Designing a minibinder against a RelE/ParE family toxin

The target is a RelE/ParE family toxin from a type II toxin-antitoxin system of Eggerthellaceae.

Target sequence: METLIARRSVTYRPKAAYDIESAVVCVGQVLDSPQAAKRRYEQLQDALVSLADIPTLGKRFDDELLTHHGMRTYRVGQYRLFYAFTEEALTLWRVLYTRHDLDDYALMSLDD

Starting binder sequence: DDEEEEESEITKKILAALKGLFEAIEELNKKGKSSGDAKKKALKYAKKYIKLMKENGLKSPHVEALIKAVEKKKQ

The two are predicted to dock like this:
């Protein structure tokens, strides 16, 4: 009996929702241009769909000081996604602002 | 692991409510639309978002500030 191969689902750690709010909700901008806020949200979602299909699009992010191996990072606009994956799921852990003055490794942390 | 799956499903509902909130504000800004219906829709999505964030143990300071500003709009 053949088993259907399912596309990876997108799943979320709880802090990812807070990060997404911080990334896309600026009160003045949303009131002036809710379409721009929606477009930022959609950019993040489109990236997640792409990563669910091809999770190796992001760069490996392994840090001996962190307890999480197999983490990857992927840049979307001014933000960087931090995620892990299995055959069944892509899990978004964090969405963090990319600092303008540094390549982002040394300044990023995975908060609880 | 069942807990992680439940948290992810709640997060999906949170993000859907956020998108609905943006769409309702977009409607609020359109000419010719009744601002009362669009404003009510925005408040509904914001309240759902805030409730679900609380159930997930999360604060929602930006959405709370946004909906206060929406409540003050006369349109």
């Amino acid at each position: 009996m053949e088993t259907l191969i399912a596309r990876r689902s997108v799943t979320y750690r709880p802090k990812a929702a807070y990060d997404i709010e911080s990334a896309v909700v600026c009160v003045g901008q949303v009131l002036d241009s809710p379409q721009a806020a929606k477009r930022r949200y959609e950019q993040l979602q489109d990236a997640l769909v792409s990563l669910a299909d091809i999770p190796t699009l992001g760069k490996r992010f392994d840090d001996e000081l962190l307890t999480h191996h197999g983490m990857r990072t992927y840049r979307v606009g001014q933000y960087r996604l931090f995620y892990a994956f299995t055959e069944e799921a892509l899990t978004l852990w964090r969405v963090l602002y990319t600092r303008h003055d540094l390549d982002d490794y040394a300044l990023m942390s995975l908060d609880d | 692991d069942d807990e992680e799956e439940e948290e992810s499903e709640i997060t999906k509902k949170i993000l859907a409510a956020l998108k609905g909130l943006f769409e309702a504000i977009e409607e609020l800004n359109k000419k010719g639309k009744s601002s009362g219906d669009a404003k009510k829709k925005a408040l509904k999505y914001a309240k759902k978002y805030i409730k679900l964030m609380k159930e997930n143990g999360l604060k929602s300071p930006h959405v709370e500030a946004l909906i206060k500003a929406v409540e003050k709009k006369k349109q």

All structures and outcomes here are computed, so each statement about binding describes the quality of a predicted interface and rests on no experiment.

The first variant puts alanine in place of Ile14, in the binder's first helix, and gives a predicted gain over the starting design. Isoleucine only grazes the target's Ala17. Alanine makes no lasting contact of its own, but the binder's Thr11 now rests against Ala17, which suggests that the smaller side chain lets the helix settle closer. This variant becomes the reference, the design on which new variants are built and against which they are judged.

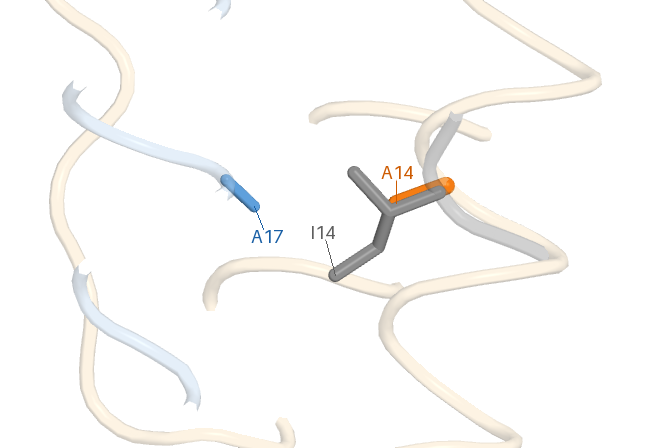
Alanine (orange) in place of the binder's Ile14 (gray), with the target's Ala17 in blue. Dashes in these pictures mark polar contacts in a single prediction; a bond that most other predictions lack is treated as absent in the text.

Lysine in place of Phe22, together with threonine in place of His62, brings a large predicted loss. In the reference, Phe22 reaches from the first helix to the target's Val24, Val25, Val30, Ala37 and Lys38. His62, in the third helix, lies against the target's Glu21, Ser22 and Val25, with a backbone hydrogen bond to Glu21. The variant cannot be placed reliably on the target, so its contacts are unknown. Burying a charge among valines is a plausible cause, but the substitutions cannot be judged separately.

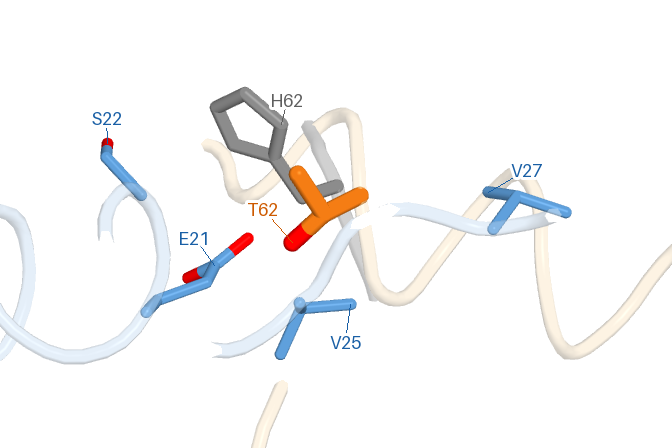
Threonine in place of His62, overlaid on the reference pose beside the target's Glu21, Ser22, Val25 and Val27.

With histidine in place of Ser60, in the loop before the binder's third helix, predicted affinity is lower. Both residues only brush the target's Glu21, so the contacts do not explain the loss. Serine stays.

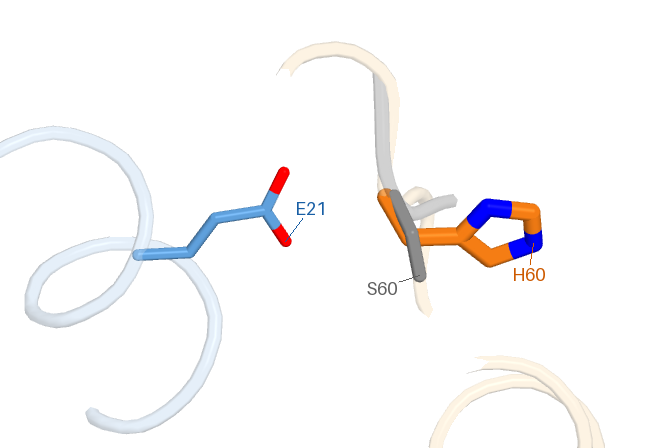
Histidine in place of Ser60, near the target's Glu21.

Asparagine in place of Met53, in the second helix, is predicted to diminish binding. Methionine lies across the target's Ala17 and Tyr18, whereas the shorter, polar asparagine leaves both and scarcely reaches Glu21. The binder's Thr11 also loses its contact with Ala17. A new hydrogen bond from the binder's His62 to Glu21 apparently cannot repay the lost nonpolar packing, and methionine is retained.

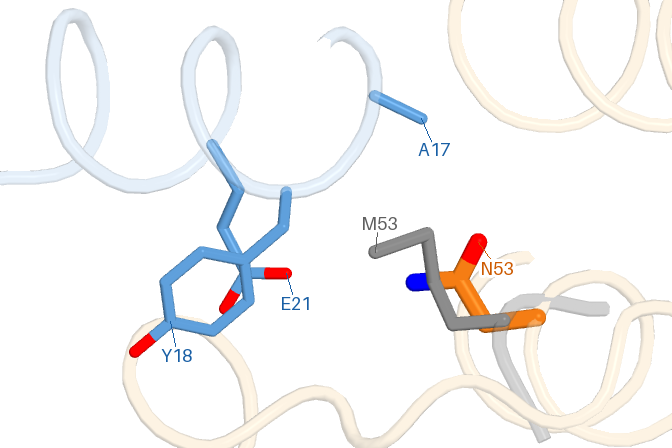
Asparagine in place of Met53, with the target's Ala17, Tyr18 and Glu21.

Threonine in place of Ala65, in the third helix, leaves predicted affinity about the same. The larger side chain firms up a marginal contact with the target's Val27, while the binder's Leu66 loses touch with the target's Val25. The two effects may cancel, and the reference is unchanged.

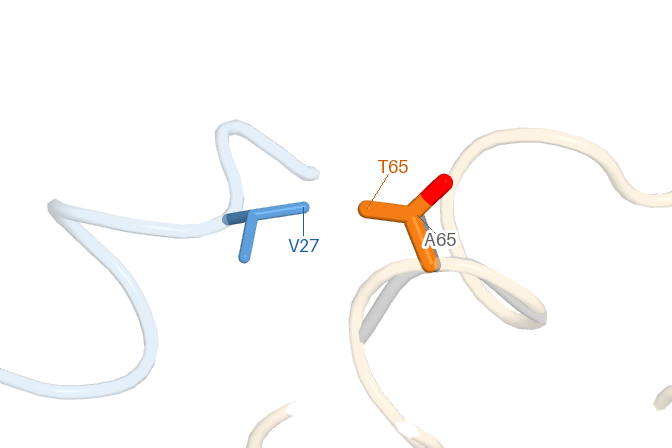
Threonine in place of Ala65, beside the target's Val27.

A variant with arginine in place of Pro61 is about as likely to bind as the reference, by the model. Proline, at the start of the third helix, rests on the target's Tyr18. Arginine gives up that contact but forms a backbone hydrogen bond to the target's Glu21, plausibly through the amide hydrogen that proline lacks. The exchange seems even and is not adopted.

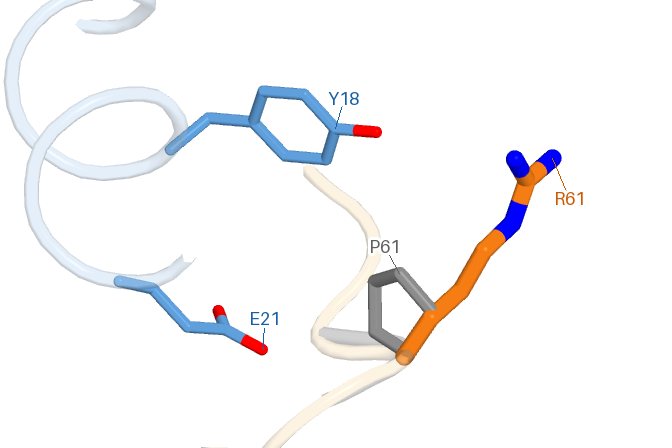
Arginine in place of Pro61, with the target's Tyr18 and Glu21.

Serine in place of Glu23, in the first helix, makes no appreciable difference to predicted binding. Glutamate only skims the target's Lys38, and serine forms a hydrogen bond to it. Such a bond probably earns little where water can do the same job. Glutamate remains.

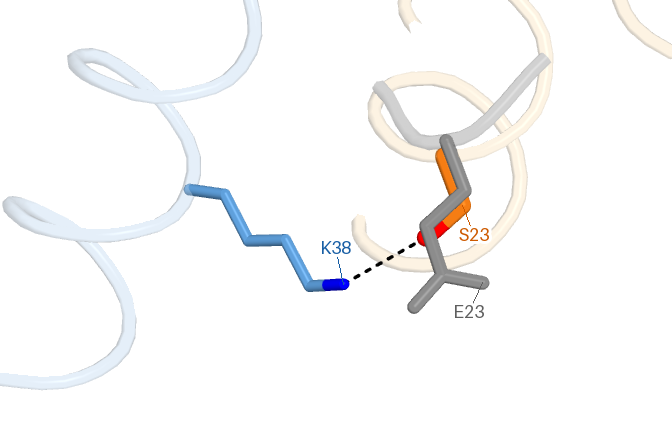
Serine in place of Glu23, beside the target's Lys38.

Putting arginine in place of Glu23 also leaves predicted affinity level. Arginine has only a glancing contact with the target's Lys38, and elsewhere the binder's Leu58 picks up the target's Lys15. Tolerance of a reversed charge suggests that position 23 contributes little, and the reference stands.

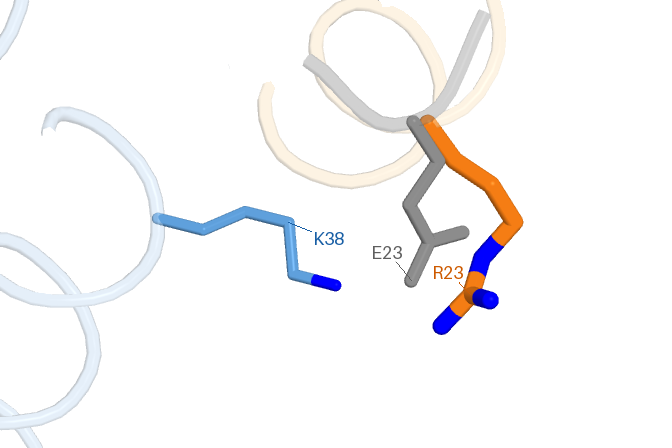
Arginine in place of Glu23, beside the target's Lys38.

The variant with tryptophan in place of Ser8, early in the first helix, is expected to be a weaker binder. Serine touches the target's Thr11 and hydrogen bonds to the backbone of its Tyr12; tryptophan keeps only the Thr11 contact. The binder's Lys12 also loses a hydrogen bond to the backbone of the target's Val10, and the binder's Leu18 parts from the target's Val25. The bulky ring probably disturbs the fit along this target strand without supplying a polar interaction in return. It is not kept.

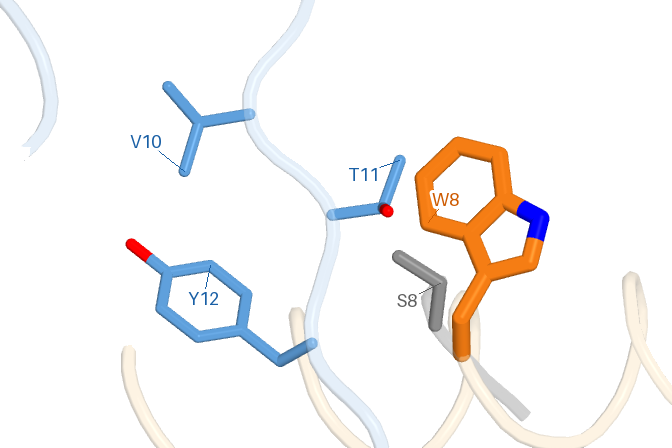
Tryptophan in place of Ser8, with the target's Val10, Thr11 and Tyr12.

Aspartate in place of Glu23 and lysine in place of Glu26 together produce neither a predicted gain nor a loss. In the reference, Glu26 lies against the target's Pro34 and Gln35 and forms a salt bridge with its Lys38. Lysine retains only the Gln35 contact, but Asp23, one helical turn away, takes over the salt bridge and hydrogen bonds to Gln35. The negative charge appears able to serve from either position. Neither substitution is carried forward.

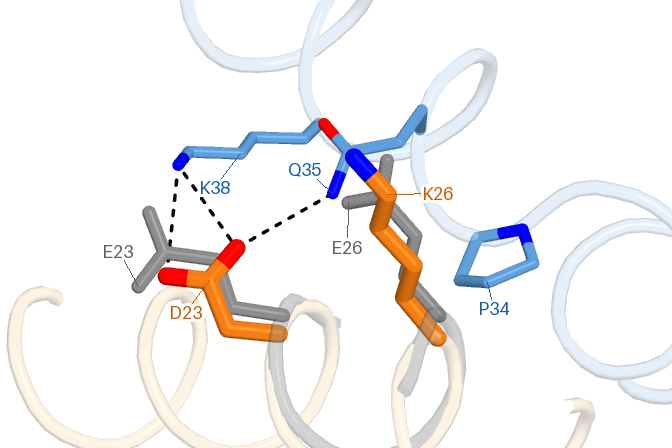
Lysine in place of Glu26 and aspartate in place of Glu23, with the target's Pro34, Gln35 and Lys38.

With lysine in place of Glu23 and aspartate in place of Ala69, predicted affinity is essentially unchanged. Lys23 makes no sustained contact with the target. In the third helix, Ala69 lies at the fringe of the target's Val27 and Leu31, and aspartate meets Leu31 more fully, while the binder's Leu66 loses the target's Val25 and Val27. This edge seems to tolerate some rearrangement, and the reference is kept.

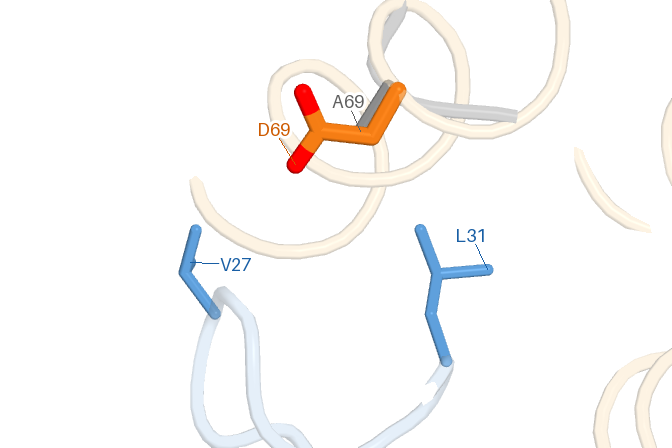
Aspartate in place of Ala69, near the target's Val27 and Leu31.

Isoleucine in place of Glu26 is expected to bind about as well as the reference. It keeps the contacts with the target's Pro34 and Gln35 and leans against Lys38 where glutamate forms a salt bridge. The binder's Phe22 also gains the target's Tyr41. Nonpolar packing can apparently stand in for the charge pair, but with no advantage, so Glu26 stays.

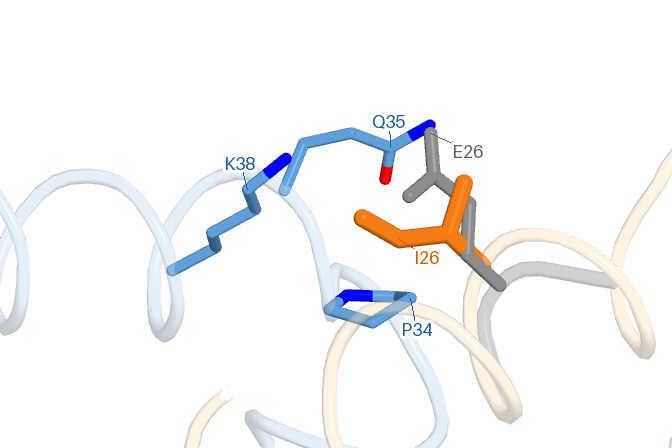
Isoleucine in place of Glu26, with the target's Pro34, Gln35 and Lys38.

Asparagine in place of His62, combined with serine in place of Ala65, has little effect on predicted binding. Asparagine loses the target's Ser22 but preserves the contacts with its Glu21 and Val25, including the backbone hydrogen bond to Glu21. Serine, like alanine, hardly reaches the target's Val27. The histidine ring thus looks dispensable, perhaps because the main chain supplies that bond. The pair is set aside.

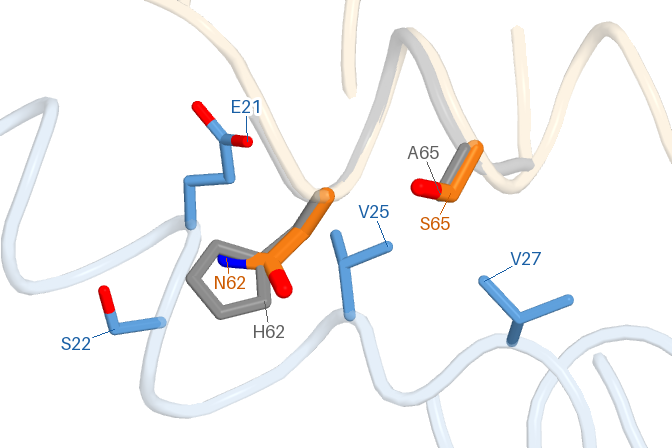
Asparagine in place of His62 and serine in place of Ala65, with the target's Glu21, Ser22, Val25 and Val27.

Aspartate in place of Lys19 and tyrosine in place of Glu23 leave the design no more or less likely to bind, by the model. Lys19, in the first helix, lies along the target's Lys38 and Tyr41 and forms a salt bridge with its Glu42. Aspartate still touches Tyr41 and pairs with Lys38 instead, so the neighboring target charges seem to accommodate either sign. Tyr23 finds no stable partner, and the binder's Leu66 loses the target's Val25. The reference holds.

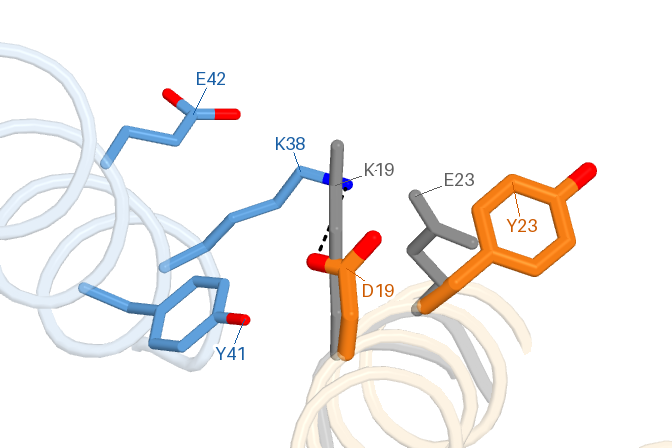
Aspartate in place of Lys19 and tyrosine in place of Glu23, with the target's Lys38, Tyr41 and Glu42.

Proline in place of Leu66 is predicted to diminish binding sharply. Leucine covers a nonpolar patch formed by the target's Val25, Val27, Val30 and Leu31, and the variant yields no trustworthy bound arrangement. Proline has less reach and cannot donate a helical hydrogen bond, so it probably both uncovers the patch and distorts the third helix. Leucine is retained.

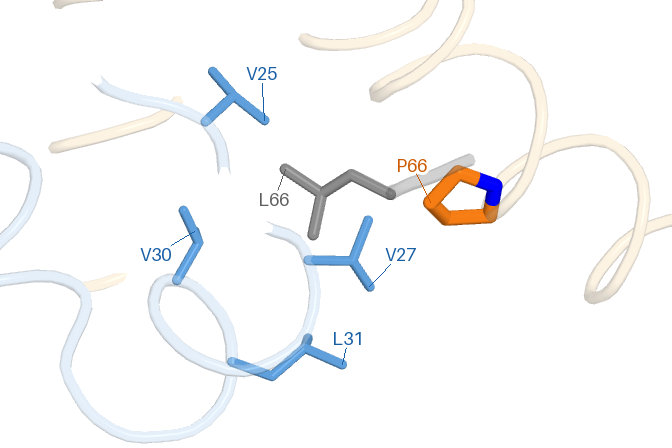
Proline in place of Leu66, overlaid on the reference pose beside the target's Val25, Val27, Val30 and Leu31.

Methionine in place of Leu15, midway along the first helix, gives a predicted loss. Leucine nestles among the target's Tyr12, Ala17, Ile20 and Tyr41, and its backbone hydrogen bonds to Tyr41. Methionine loses both that bond and the Tyr12 contact. Since both side chains are nonpolar, shape appears to matter in this pocket, and leucine stays.

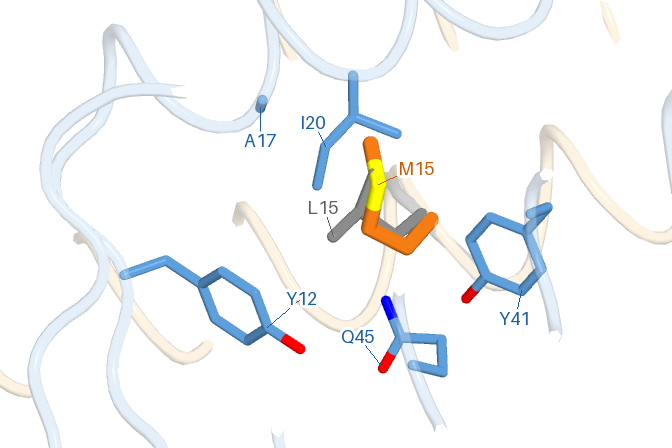
Methionine in place of Leu15, with the target's Tyr12, Ala17, Ile20, Tyr41 and Gln45.

Glutamate in place of Ser8, together with phenylalanine in place of Lys19, is predicted to boost binding. Glu8 gives up serine's hydrogen bond to the backbone of the target's Tyr12, but gains one to the target's Thr11 and a salt bridge with its Arg13. Phe19 trades the salt bridge to the target's Glu42 for a ring laid against Lys38, Tyr41 and Glu42.

Nearby, the binder's Glu4 releases Arg13, and its Lys12 loses the bond to the target's Val10 backbone. The binder's Thr11 shifts from the target's Ala17 to Pro14, and the binder's Leu58 gains the target's Lys15. Polar pairing at position 8, aromatic packing at position 19, or both could account for the improvement, as neither substitution is tested alone. Both enter the new reference.

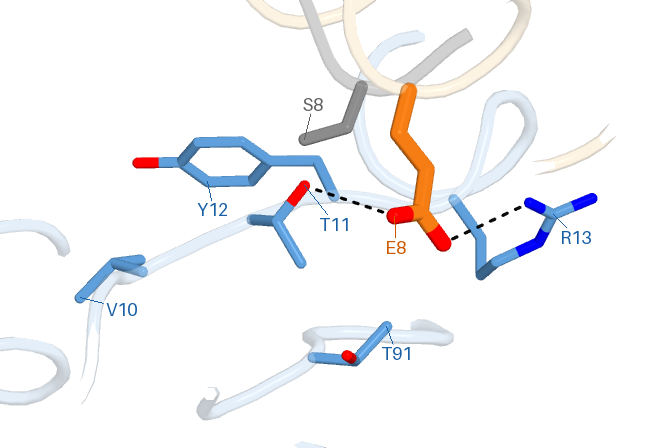
Glutamate in place of Ser8, with the target's Val10, Thr11, Tyr12, Arg13 and Thr91.

With valine in place of Leu15 and leucine in place of Ile25, both in the first helix, predicted affinity is lower. The shorter valine no longer reaches the target's Ile20. Ile25 sits against the target's Val30, Leu31 and Pro34, which leucine only grazes. The binder's Leu18, Phe22 and Asn29 pick up the target's Ile20, Tyr41 and Pro34, respectively, but Phe22 slips off the target's Val30 and Lys38, and Phe19 off its Glu42. Either substitution could be loosening the fit, and neither is kept.

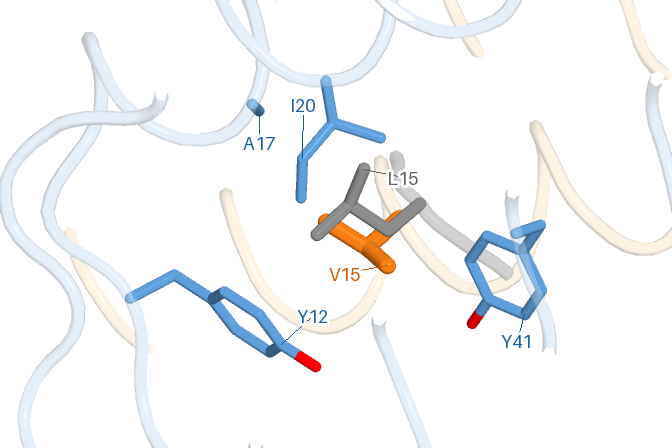
Valine in place of Leu15, with the target's Tyr12, Ala17, Ile20 and Tyr41.

Tyrosine in place of Leu58, in the loop after the second helix, leaves predicted binding much as it is. The ring preserves leucine's contacts with the target's Pro14 and Lys15 and extends to Tyr18, while the binder's Glu8 gains the target's Tyr12. The contacts do not show why the added packing brings no benefit, and leucine remains.

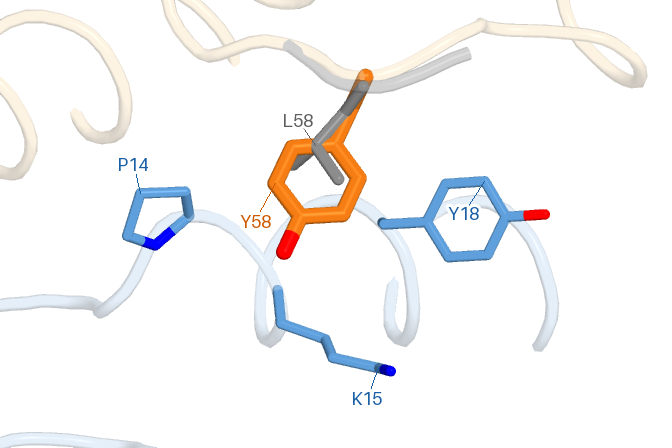
Tyrosine in place of Leu58, with the target's Pro14, Lys15 and Tyr18.

The best design overall carries alanine in place of Ile14, glutamate in place of Ser8 and phenylalanine in place of Lys19. Its interface is modelled with confidence, and it is expected to be a much stronger binder than the starting design.

Final binder sequence: DDEEEEEEEITKKALAALFGLFEAIEELNKKGKSSGDAKKKALKYAKKYIKLMKENGLKSPHVEALIKAVEKKKQ

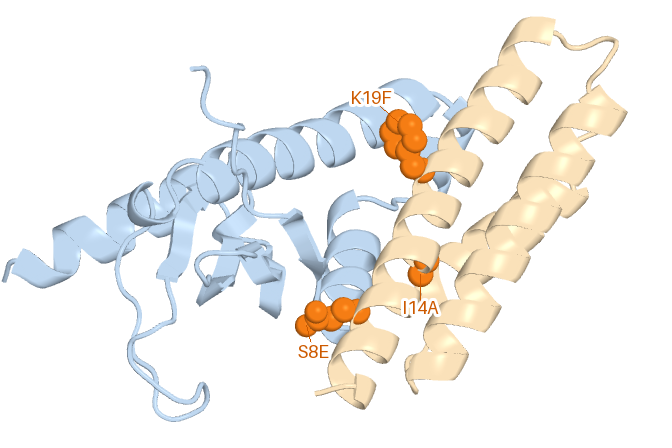
The final complex, with the target in pale blue, the binder in pale orange and the side chains that differ from the start as orange spheres.

Against this target, the predictions favor a closely fitted nonpolar core. On the binder's first helix, that means leucine at 15 for the pocket lined by the target's Tyr12, Ile20 and Tyr41, with phenylalanine at 22 and isoleucine at 25 around the target's Val30, although the latter two are changed only in paired substitutions. The other helices supply Met53 over the target's Ala17 and Tyr18, and Leu66 over its Val27, Val30 and Leu31. Around this core, the predictions favor a small residue at 14 and the combination of glutamate at 8, facing the target's Arg13, with phenylalanine at 19, facing its Tyr41. The favored design also holds the target's Glu21 by hydrogen bonds from the binder's Tyr49 and the backbone of its His62 and Val63.

Binder positions 23, 26, 58, 61, 65 and 69 tolerate the changes tried, with no predicted reward for their added contacts. The predictions argue against shortening or reshaping the core side chains, making them polar or charged, placing tryptophan at 8 or histidine at 60, and putting proline within the third helix at 66.